# Reading a Helical Binder Against a DUF4177 Domain, One Substitution at a Time

The surface at stake is a strand edge with an exposed run of phenylalanine, valine, threonine and proline. Beside it lie a leucine-rich loop, a helix that offers an isoleucine and a tryptophan, and a glycine-containing strand. It belongs to a DUF4177 domain-containing protein from Leucobacter, and the binder covering it is a 76-residue minibinder. All structures and binding outcomes below are computed predictions, not laboratory results.

Target sequence: MAFAIGARITDPDPIRPLSEGDPNVSDVTETTQWEYFVTPLLLHNEAQILNNWGGQGWELVQIIEGPAGGNVAYLKRKKA

Starting binder sequence: SNEEKEEELKEYEKELKELKAQLKFVRETLKILKGANPQEDDKKTLEEKIKTFEEYEVIIKKKIKEVERKILEILS

Structure prediction before any mutation:
Amino acid sequence: MAFAIGARITDPDPIRPLSEGDPNVSDVTETTQWEYFVTPLLLHNEAQILNNWGGQGWELVQIIEGPAGGNVAYLKRKKA
Amino acid sequence: SNEEKEEELKEYEKELKELKAQLKFVRETLKILKGANPQEDDKKTLEEKIKTFEEYEVIIKKKIKEVERKILEILS
Repeated sequence: MAFAIGARITDPDPIRPLSEGDPNVSDVTETTQWEYFVTPLLLHNEAQILNNWGGQGWELVQIIEGPAGGNVAYLKRKKA
Repeated sequence: SNEEKEEELKEYEKELKELKAQLKFVRETLKILKGANPQEDDKKTLEEKIKTFEEYEVIIKKKIKEVERKILEILS
């Protein structure tokens, strides 16, 4: 007795075509304005510092080690 | 042992160097922030940055004194 062999339910393609062909709409790209800010990440206070700035809307971009040592975080957020 | 003391001293001296570099960075940043002339809608953000960096300066100074104290304890 063979039950259904490999019947496959294909999810409807969720891909929505972009309105690239609309002759009345130019390819408008909203200009996102970013502001950046650099803060030291103090040893043993790293999460506290990131959470403090994160609570004010700052997103972590990258952490690097400074030339004299010590970590520094580059943060960004959208300008209003 | 003397070898353990030497290694522990190297670790604290590295930490002290890093803390002093962070203090310099914080102080230089505060100088820039305090000299800025922000637009009205940026004033609150500037004030928050200044306040937070002043708090960091205090924290870093305390960490430096603690590391210096530990170095003196090892040498004593």

Two binder helices make the interface. In helix 1, F25 packs on the target's V38, T39 and P40, while E18 lies along G69 and G70, with its negative charge near the target's E65. In helix 2, K49 and F53 both reach F37 and W53, Y56 packs on L42 and I49 and hydrogen-bonds W53, and I59 and I60 rest on L42. K63 hydrogen-bonds N45 and the backbone of L43. Each trial changes the incumbent, the best design so far, and is judged against it.

## Trial 1: F25L/F53M

Q: Is the F25L/F53M variant predicted to strengthen or weaken binding to the target?

A: Neither; predicted binding stays about the same, and the incumbent is kept. In helix 1, L25 holds P40 and picks up V72 but gives up V38 and T39. In helix 2, M53 keeps F37 and P40 and loses T39 and W53. Binder residues T29 and L33 newly touch F37, while E18 loses G70. Leucine and methionine are both sizeable and hydrophobic, which probably helps the surface tolerate them.

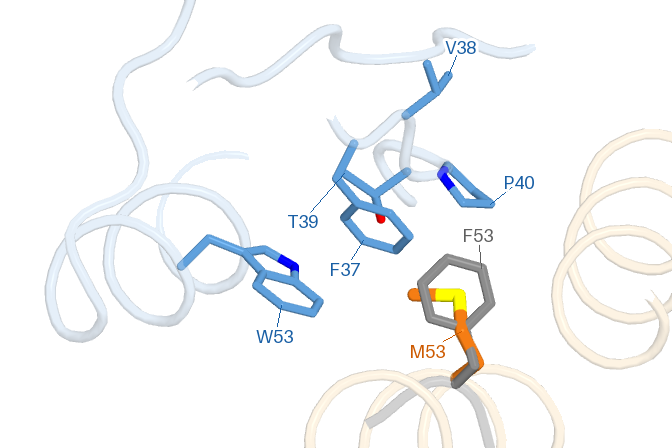
F53M in close-up, with the old side chain gray, the new one orange and target residues F37, V38, T39, P40 and W53 blue. Here and below, any dashes link polar atoms that lie close in one sampled model; only those that persist from model to model count as bonds in the text.

## Trial 2: E48L/F53I/Y56H

Q: If we introduced E48L/F53I/Y56H, all in helix 2, should we expect the binder to improve?

A: No, expect a decline; the incumbent stays. E48 only grazes the target's Q56, but F53 packs on F37, T39, P40 and W53, and Y56 covers L42 and I49 while hydrogen-bonding W53. The variant's predicted placement is too uncertain to read new contacts from. Histidine is smaller and more polar than tyrosine, so it may fill the space by L42 and I49 less well, though the three changes cannot be separated.

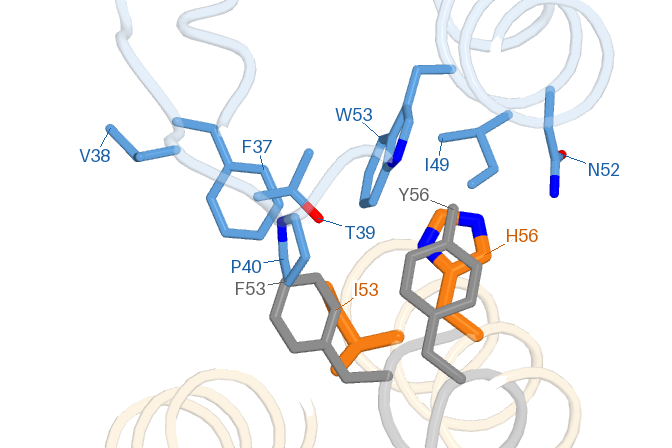
Y56H and F53I in close-up, with target residues F37, V38, T39, P40, I49, N52 and W53.

## Trial 3: E15D/K63Q

Q: Classify the effect of E15D/K63Q on binding to the target as increased, decreased, or unchanged.

A: Increased, by a large predicted margin; D15 and Q63 are carried forward in a new incumbent. E15, in helix 1, brushes L43, and D15 has no lasting contact. Near the end of helix 2, Q63 keeps the hydrogen bond to the backbone of L43 but drops the one to N45. Q22 and V26 also lose their packing on P40, and Q22 its hydrogen bond to the backbone of L41. The contacts therefore look thinner, and they do not explain the gain.

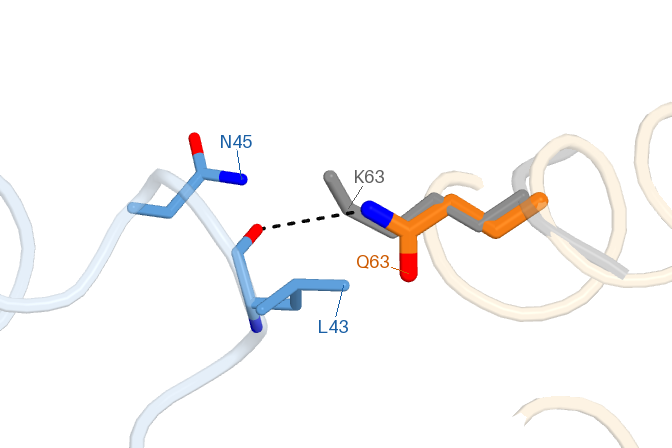
K63Q in close-up, with target residues L43 and N45.

## Trial 4: K17L/K49R/I60M

Q: Give a verdict on K17L/K49R/I60M: tighter, looser, or same binding?

A: Looser, and by a large predicted margin; the incumbent stands. K17 in helix 1 scarcely meets A68. In helix 2, K49 packs among the target's F37, W53 and W58, and I60 packs on L42. No trustworthy arrangement emerges for the variant, so its replacement contacts are unknown. Arginine keeps lysine's positive charge, which suggests that charge alone is not enough at position 49; its bulkier head may fit poorly among those rings.

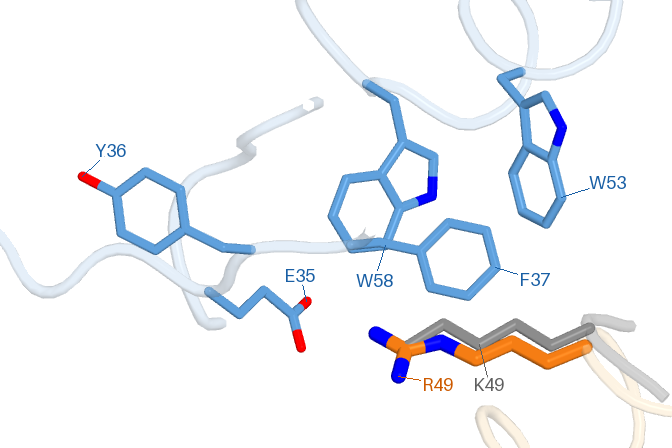
K49R in close-up, with target residues E35, Y36, F37, W53 and W58.

## Trial 5: K49L/Y56M/I59Y

Q: Is the K49L/Y56M/I59Y variant predicted to strengthen or weaken binding to the target?

A: Predicted to weaken it, severely; nothing is carried forward. All three residues sit in helix 2. K49 lies against F37, W53 and W58; Y56 packs on P40, L42 and I49 and hydrogen-bonds W53; I59 packs on L42. The model does not settle on a dependable pose for the replacements. Methionine has no hydroxyl, so the hydrogen bond to W53 is probably lost, but that is only one of three simultaneous changes.

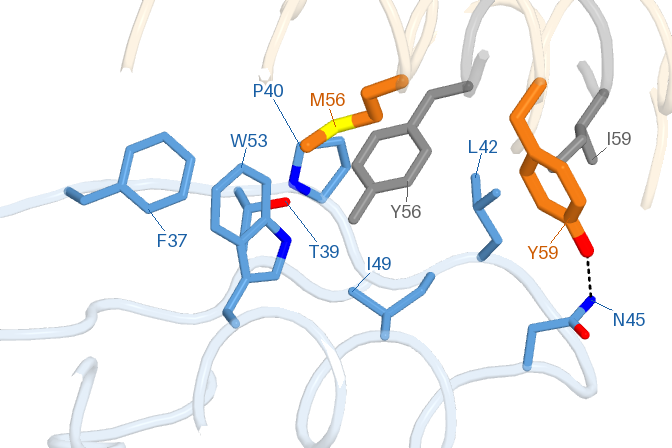
Y56M and I59Y in close-up, with target residues F37, T39, P40, L42, N45, I49 and W53.

## Trial 6: F25P/K49P/Y56I

Q: If we introduced F25P/K49P/Y56I, should we expect the binder to improve?

A: No, expect a steep decline; the incumbent is unchanged. F25 packs on V38 and P40 from helix 1, while K49 and Y56 supply helix 2's contacts with the target's aromatic residues and with P40, L42 and I49. The prediction gives no reliable new interface. Proline disrupts helices, and here two fall within helical stretches, so the binder's own shape may suffer along with its contacts.

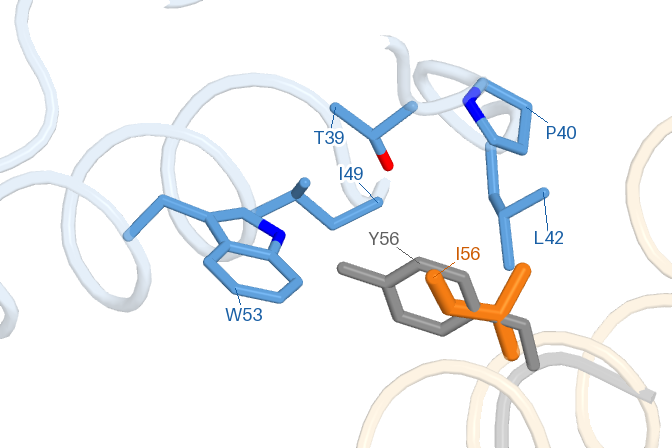
Y56I in close-up, laid onto the earlier design's pose, with target residues T39, P40, L42, I49 and W53.

## Trial 7: A21V/T52V/F53V

Q: Classify the effect of A21V/T52V/F53V on binding to the target as increased, decreased, or unchanged.

A: Decreased, with a large predicted loss; the incumbent remains. A21 in helix 1 only skims A68. In helix 2, T52 packs on W53, and F53 spans F37, T39, P40 and W53. Where the valines would settle is not predicted with confidence. Valine is much smaller than phenylalanine, so position 53 probably covers less of that hydrophobic patch, although the other two changes may contribute.

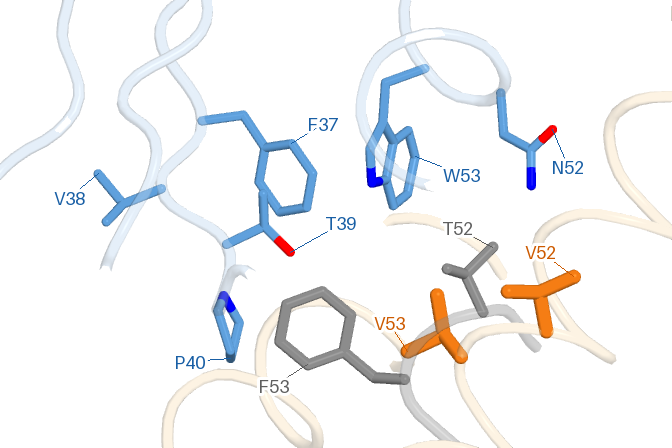
F53V and T52V in close-up, with target residues F37, V38, T39, P40, N52 and W53.

## Trial 8: A21Y/F53Q

Q: Give a verdict on A21Y/F53Q: tighter, looser, or same binding?

A: Looser, by prediction; the incumbent stays. Y21 gains packing on P67 and A68, where A21 had little contact. Q53 still packs on F37 and adds a hydrogen bond to T39, but loses P40 and W53. Q22 and V26 regain P40, and T29 reaches F37. New contacts do not rescue the design, perhaps because a polar glutamine suits this hydrophobic patch less well than phenylalanine.

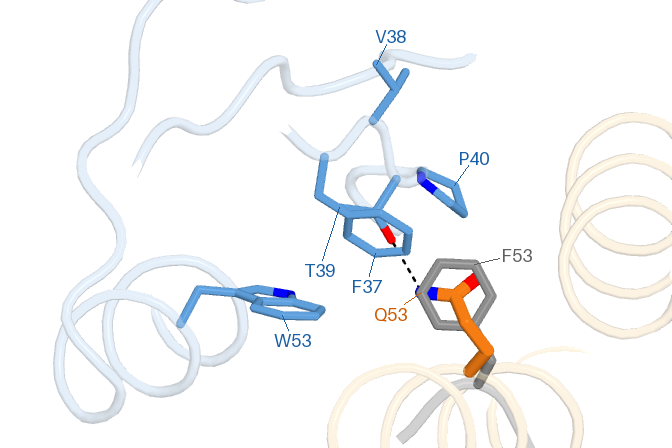
F53Q in close-up, with target residues F37, V38, T39, P40 and W53.

## Trial 9: E18S/Q22L/T52L

Q: Is the E18S/Q22L/T52L variant predicted to strengthen or weaken binding to the target?

A: Predicted to weaken it, and greatly; none of the three is kept. In helix 1, E18 packs on G69 and G70 and hydrogen-bonds the backbone of G70, while Q22 lightly touches several residues from P40 to N71. T52, in helix 2, packs on W53. The variant's own contacts cannot be read with confidence. Serine is much shorter than glutamate and may not reach G70, but the combined change leaves the cause open.

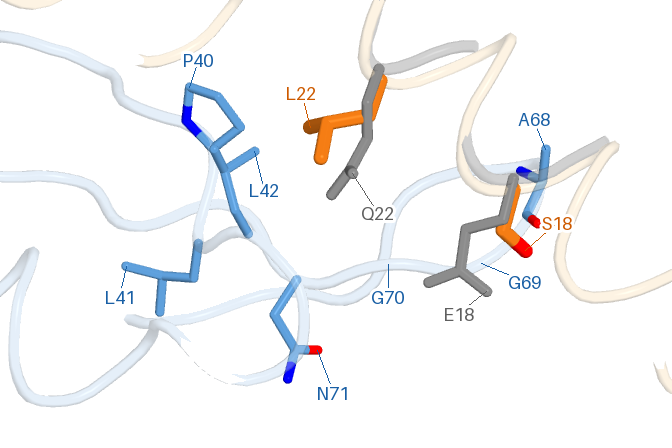
E18S and Q22L in close-up, laid onto the earlier design's pose, with target residues P40, L41, L42, A68, G69, G70 and N71.

## Trial 10: E48Y/K49S/Y56V

Q: If we introduced E48Y/K49S/Y56V, should we expect the binder to improve?

A: No, expect a large decline; the incumbent holds. These are helix 2 positions: E48 just reaches Q56, K49 packs on F37, W53 and W58, and Y56 joins P40, L42 and I49 with a hydrogen bond to W53. The modelled pose is again too unsure to supply new contacts. Serine lacks lysine's long chain, so it likely leaves space among the target's aromatic rings.

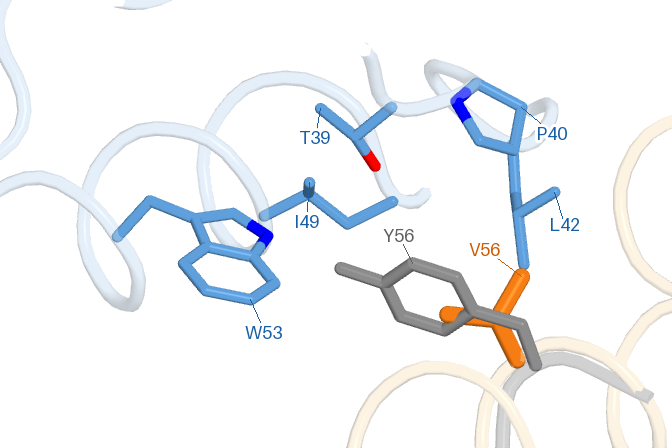
Y56V in close-up, laid onto the earlier design's pose, with target residues T39, P40, L42, I49 and W53.

## Trial 11: E18Y/Q63Y

Q: Classify the effect of E18Y/Q63Y on binding to the target as increased, decreased, or unchanged.

A: Decreased, by prediction; the incumbent is retained. Y18 still packs on G69 and G70, adds L43, and exchanges its hydrogen bond to the backbone of G70 for one to the backbone of L41. Y63 bonds N45 instead of the backbone of L43. Q22 gains contacts with L41 and L42, and F25 gains V72. The longer list of contacts does not explain the weaker prediction.

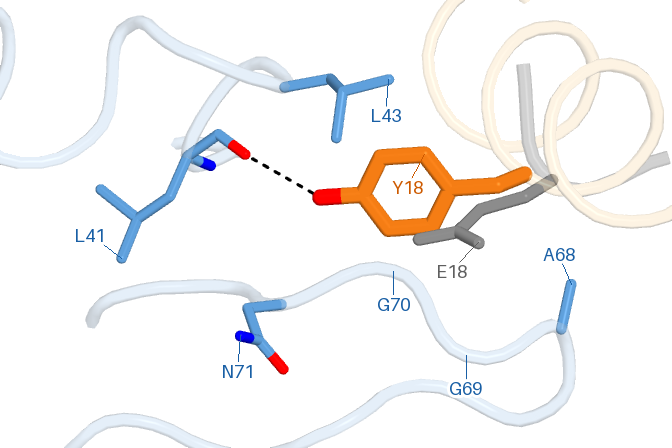
E18Y in close-up, with target residues L41, L43, A68, G69, G70 and N71.

## Trial 12: V26Y/Y56I/I59D

Q: Give a verdict on V26Y/Y56I/I59D: tighter, looser, or same binding?

A: Looser, with a large predicted drop; the incumbent stays. V26 in helix 1 has only a faint contact with P40. In helix 2, Y56 packs on P40, L42 and I49 and hydrogen-bonds W53, and I59 packs on L42. No firm placement is predicted for the new side chains. Aspartate brings a negative charge to a spot where isoleucine meets a leucine, a likely mismatch, though not one tested alone.

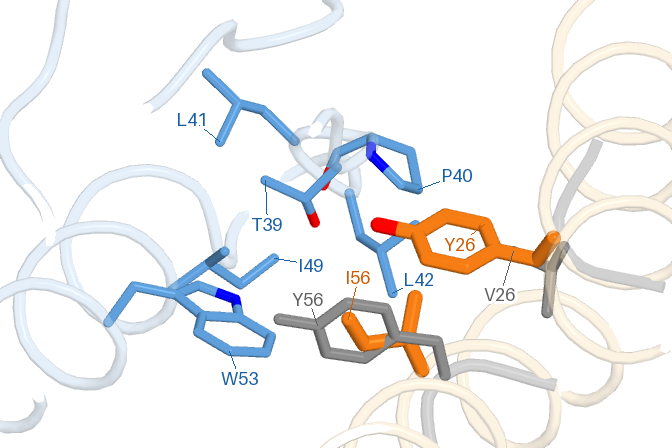
Y56I and V26Y in close-up, laid onto the earlier design's pose, with target residues T39, P40, L41, L42, I49 and W53.

## Trial 13: E3L/Q22D/K62R

Q: Is the E3L/Q22D/K62R variant predicted to strengthen or weaken binding to the target?

A: Predicted to strengthen it, by a large margin; L3, D22 and R62 join the incumbent. Positions 3 and 62 have no steady contact with the target before or after. In helix 1, Q22's scattered light touches give way to D22 packing on L42. D15 now packs on L43, and F25 adds V72. These modest shifts do not account for the size of the gain, and no single substitution can claim it.

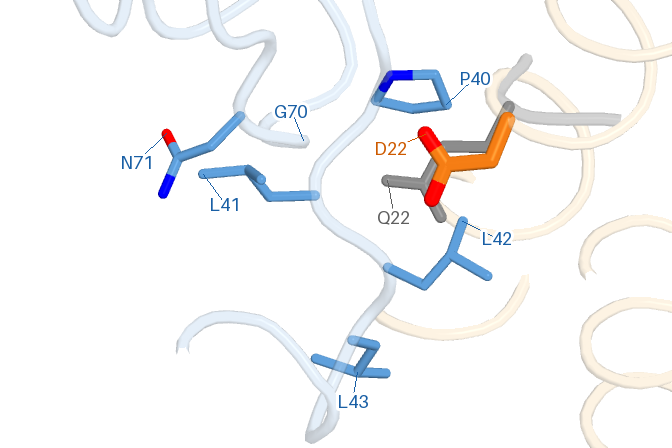
Q22D in close-up, with target residues P40, L41, L42, L43, G70 and N71.

## Trial 14: E18T/Y56L/I60A

Q: If we introduced E18T/Y56L/I60A, should we expect the binder to improve?

A: No, expect a sharp decline; the incumbent is kept. L56 still packs on L42 and I49 but loses the hydrogen bond to W53. A60 keeps L42, and T18 trades G69 and G70 for a hydrogen bond to the backbone of A68. D22 gains P40, E48 gains a salt bridge with R77, and T52 a hydrogen bond to Q56, while F25 loses V72 and F53 loses P40. Leucine cannot replace tyrosine's hydroxyl, which may be part of the cost.

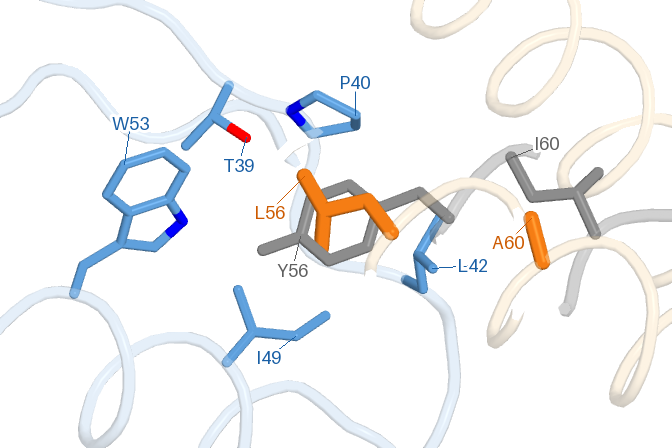
Y56L and I60A in close-up, with target residues T39, P40, L42, I49 and W53.

## Trial 15: L19Y/F25A

Q: Classify the effect of L19Y/F25A on binding to the target as increased, decreased, or unchanged.

A: Decreased, by prediction; the incumbent remains. Both changes are in helix 1. Y19 packs on L43 and hydrogen-bonds H44, a clear gain over L19's slight contact. A25 retains P40 but loses V38 and V72. E18 leaves G69 and G70 for L43, A21 reaches A68, D22 bonds the backbone of L43, and T45 loses its hydrogen bond to R77. Alanine's small side chain probably leaves the F25 site underfilled.

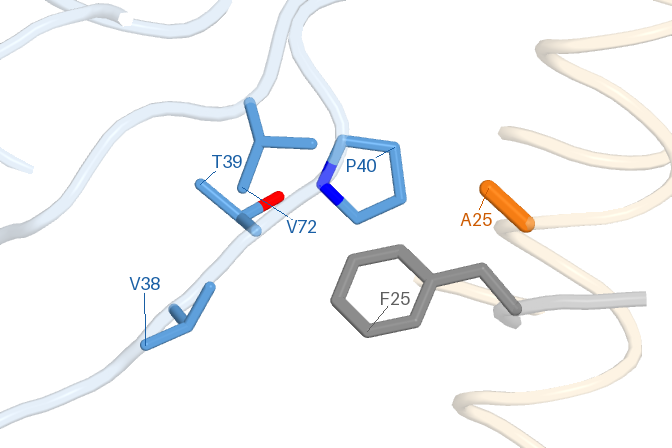
F25A in close-up, with target residues V38, T39, P40 and V72.

## Trial 16: K10E/E18Q/F25T

Q: Give a verdict on K10E/E18Q/F25T: tighter, looser, or same binding?

A: Looser, and the predicted loss is large; the incumbent stands. Position 10 has no steady contact either way. Q18 gives up its packing on G69 and G70 for slight touches on L43 and N71. T25 keeps P40 but loses V38 and V72, and K49 in helix 2 loses W58. Threonine is smaller and more polar than phenylalanine, a plausible contributor to the loss.

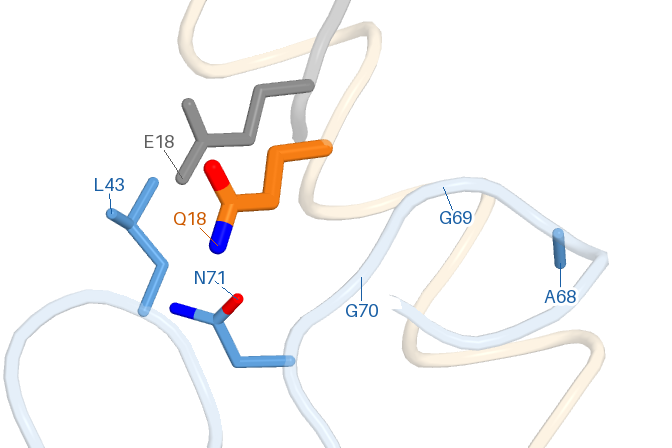
E18Q in close-up, with target residues L43, A68, G69, G70 and N71.

## Trial 17: E11I/E18T/E48I

Q: Is the E11I/E18T/E48I variant predicted to strengthen or weaken binding to the target?

A: Predicted to strengthen it; I11, T18 and I48 enter the new incumbent. Residue 11 has no steady contact before or after, and residue 48 only grazes Q56 both times. The visible change is in helix 1, where T18 leaves G69 and G70, packs on L43 and hydrogen-bonds the backbone of A68. Three acidic residues disappear together, and the contacts cannot show which change matters.

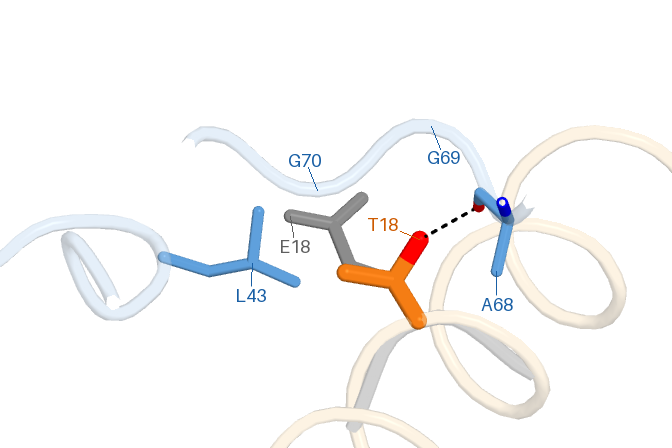
E18T in close-up, with target residues L43, A68, G69 and G70.

## Trial 18: K14G/K49G/F53A

Q: If we introduced K14G/K49G/F53A, should we expect the binder to improve?

A: No, expect a heavy decline; the incumbent is unchanged. K14 in helix 1 has no steady contact. K49 packs on F37, W53 and W58, and F53 on F37, T39 and P40, both from helix 2. The variant's bound arrangement is not predicted reliably. Glycine has no side chain to pack and alanine has very little, so much of the hydrophobic cover is probably lost.

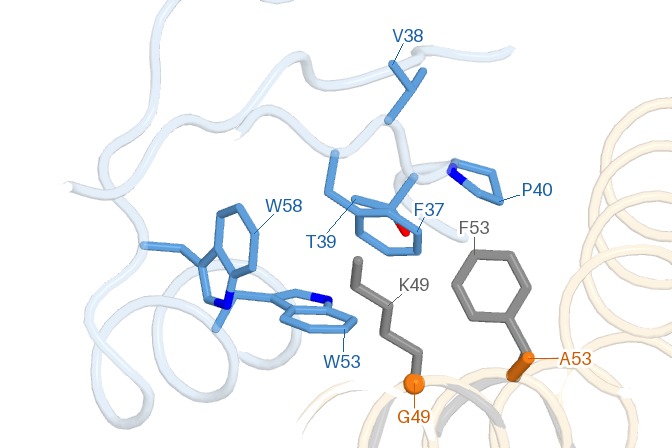
F53A and K49G in close-up, laid onto the earlier design's pose, with target residues F37, V38, T39, P40, W53 and W58.

## Trial 19: K17Y/A21R

Q: Classify the effect of K17Y/A21R on binding to the target as increased, decreased, or unchanged.

A: Unchanged, by prediction; the incumbent is kept. On helix 1, Y17 now packs on A68 and R21 on G70, where K17 and A21 made only slight contact with A68. D22 also gains P40, but T18 loses its hydrogen bond to the backbone of A68. The gains and the loss may roughly cancel.

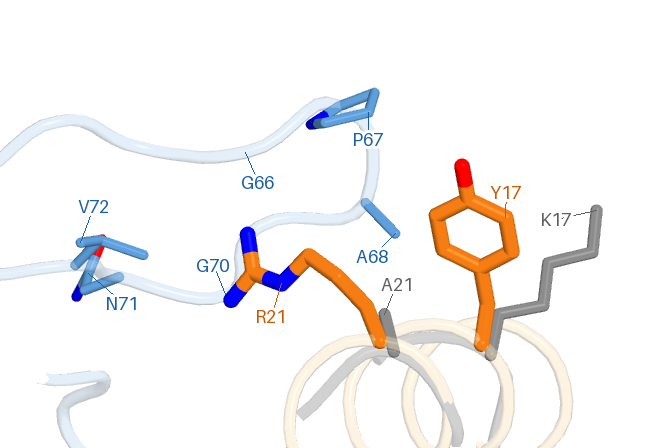
A21R and K17Y in close-up, with target residues G66, P67, A68, G70, N71 and V72.

## The Final Design and What the Target Wants

The best design overall is the incumbent from trial 17, predicted to bind far better than the start. It carries E3L, E11I, E15D, E18T, Q22D, E48I, K62R and K63Q.

Final binder sequence: SNLEKEEELKIYEKDLKTLKADLKFVRETLKILKGANPQEDDKKTLEIKIKTFEEYEVIIKRQIKEVERKILEILS

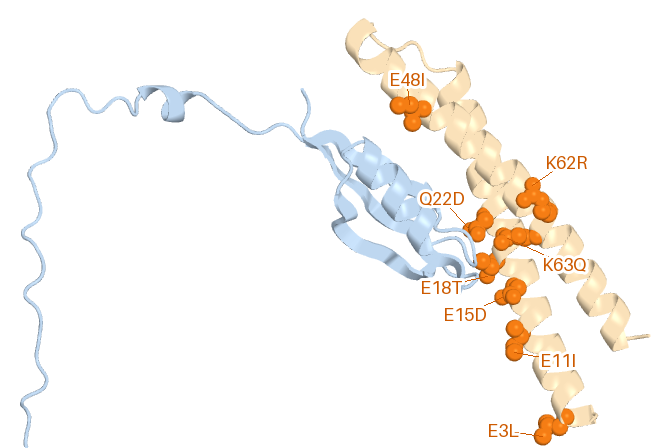
The whole final complex, with the target pale blue, the binder pale orange and the side chains that differ from the start shown as orange spheres.

The predictions favor a binder that keeps its hydrophobic and aromatic core on helix 2. Position 56 wants tyrosine, which packs on the target's L42 and I49 and hydrogen-bonds W53; every replacement tried there sits in a weaker variant. Position 49 wants lysine, lying against F37, W53 and W58, since arginine, leucine, proline, serine and glycine all appear in much weaker ones. Position 53 favors a large hydrophobic side chain: phenylalanine is kept and methionine is tolerated, while isoleucine, valine, glutamine and alanine accompany losses.

On helix 1, position 25 follows a similar pattern. Phenylalanine or leucine serves the patch around P40, whereas alanine, threonine and proline come with declines. T52 against W53, and I59 and I60 against L42, are also best left alone on this evidence.

The rim is more open to change. Glutamine at 63, bonding the backbone of L43, and aspartate at 22 belong to improved designs. Threonine at 18 appears in both a gain and a large loss, so its value depends on its partners or remains unsettled.

Avoid proline within the helices, charge against L42, and small side chains at the aromatic positions. Because every trial combines substitutions, these are patterns rather than isolated effects, and a longer list of contacts does not reliably signal a better prediction.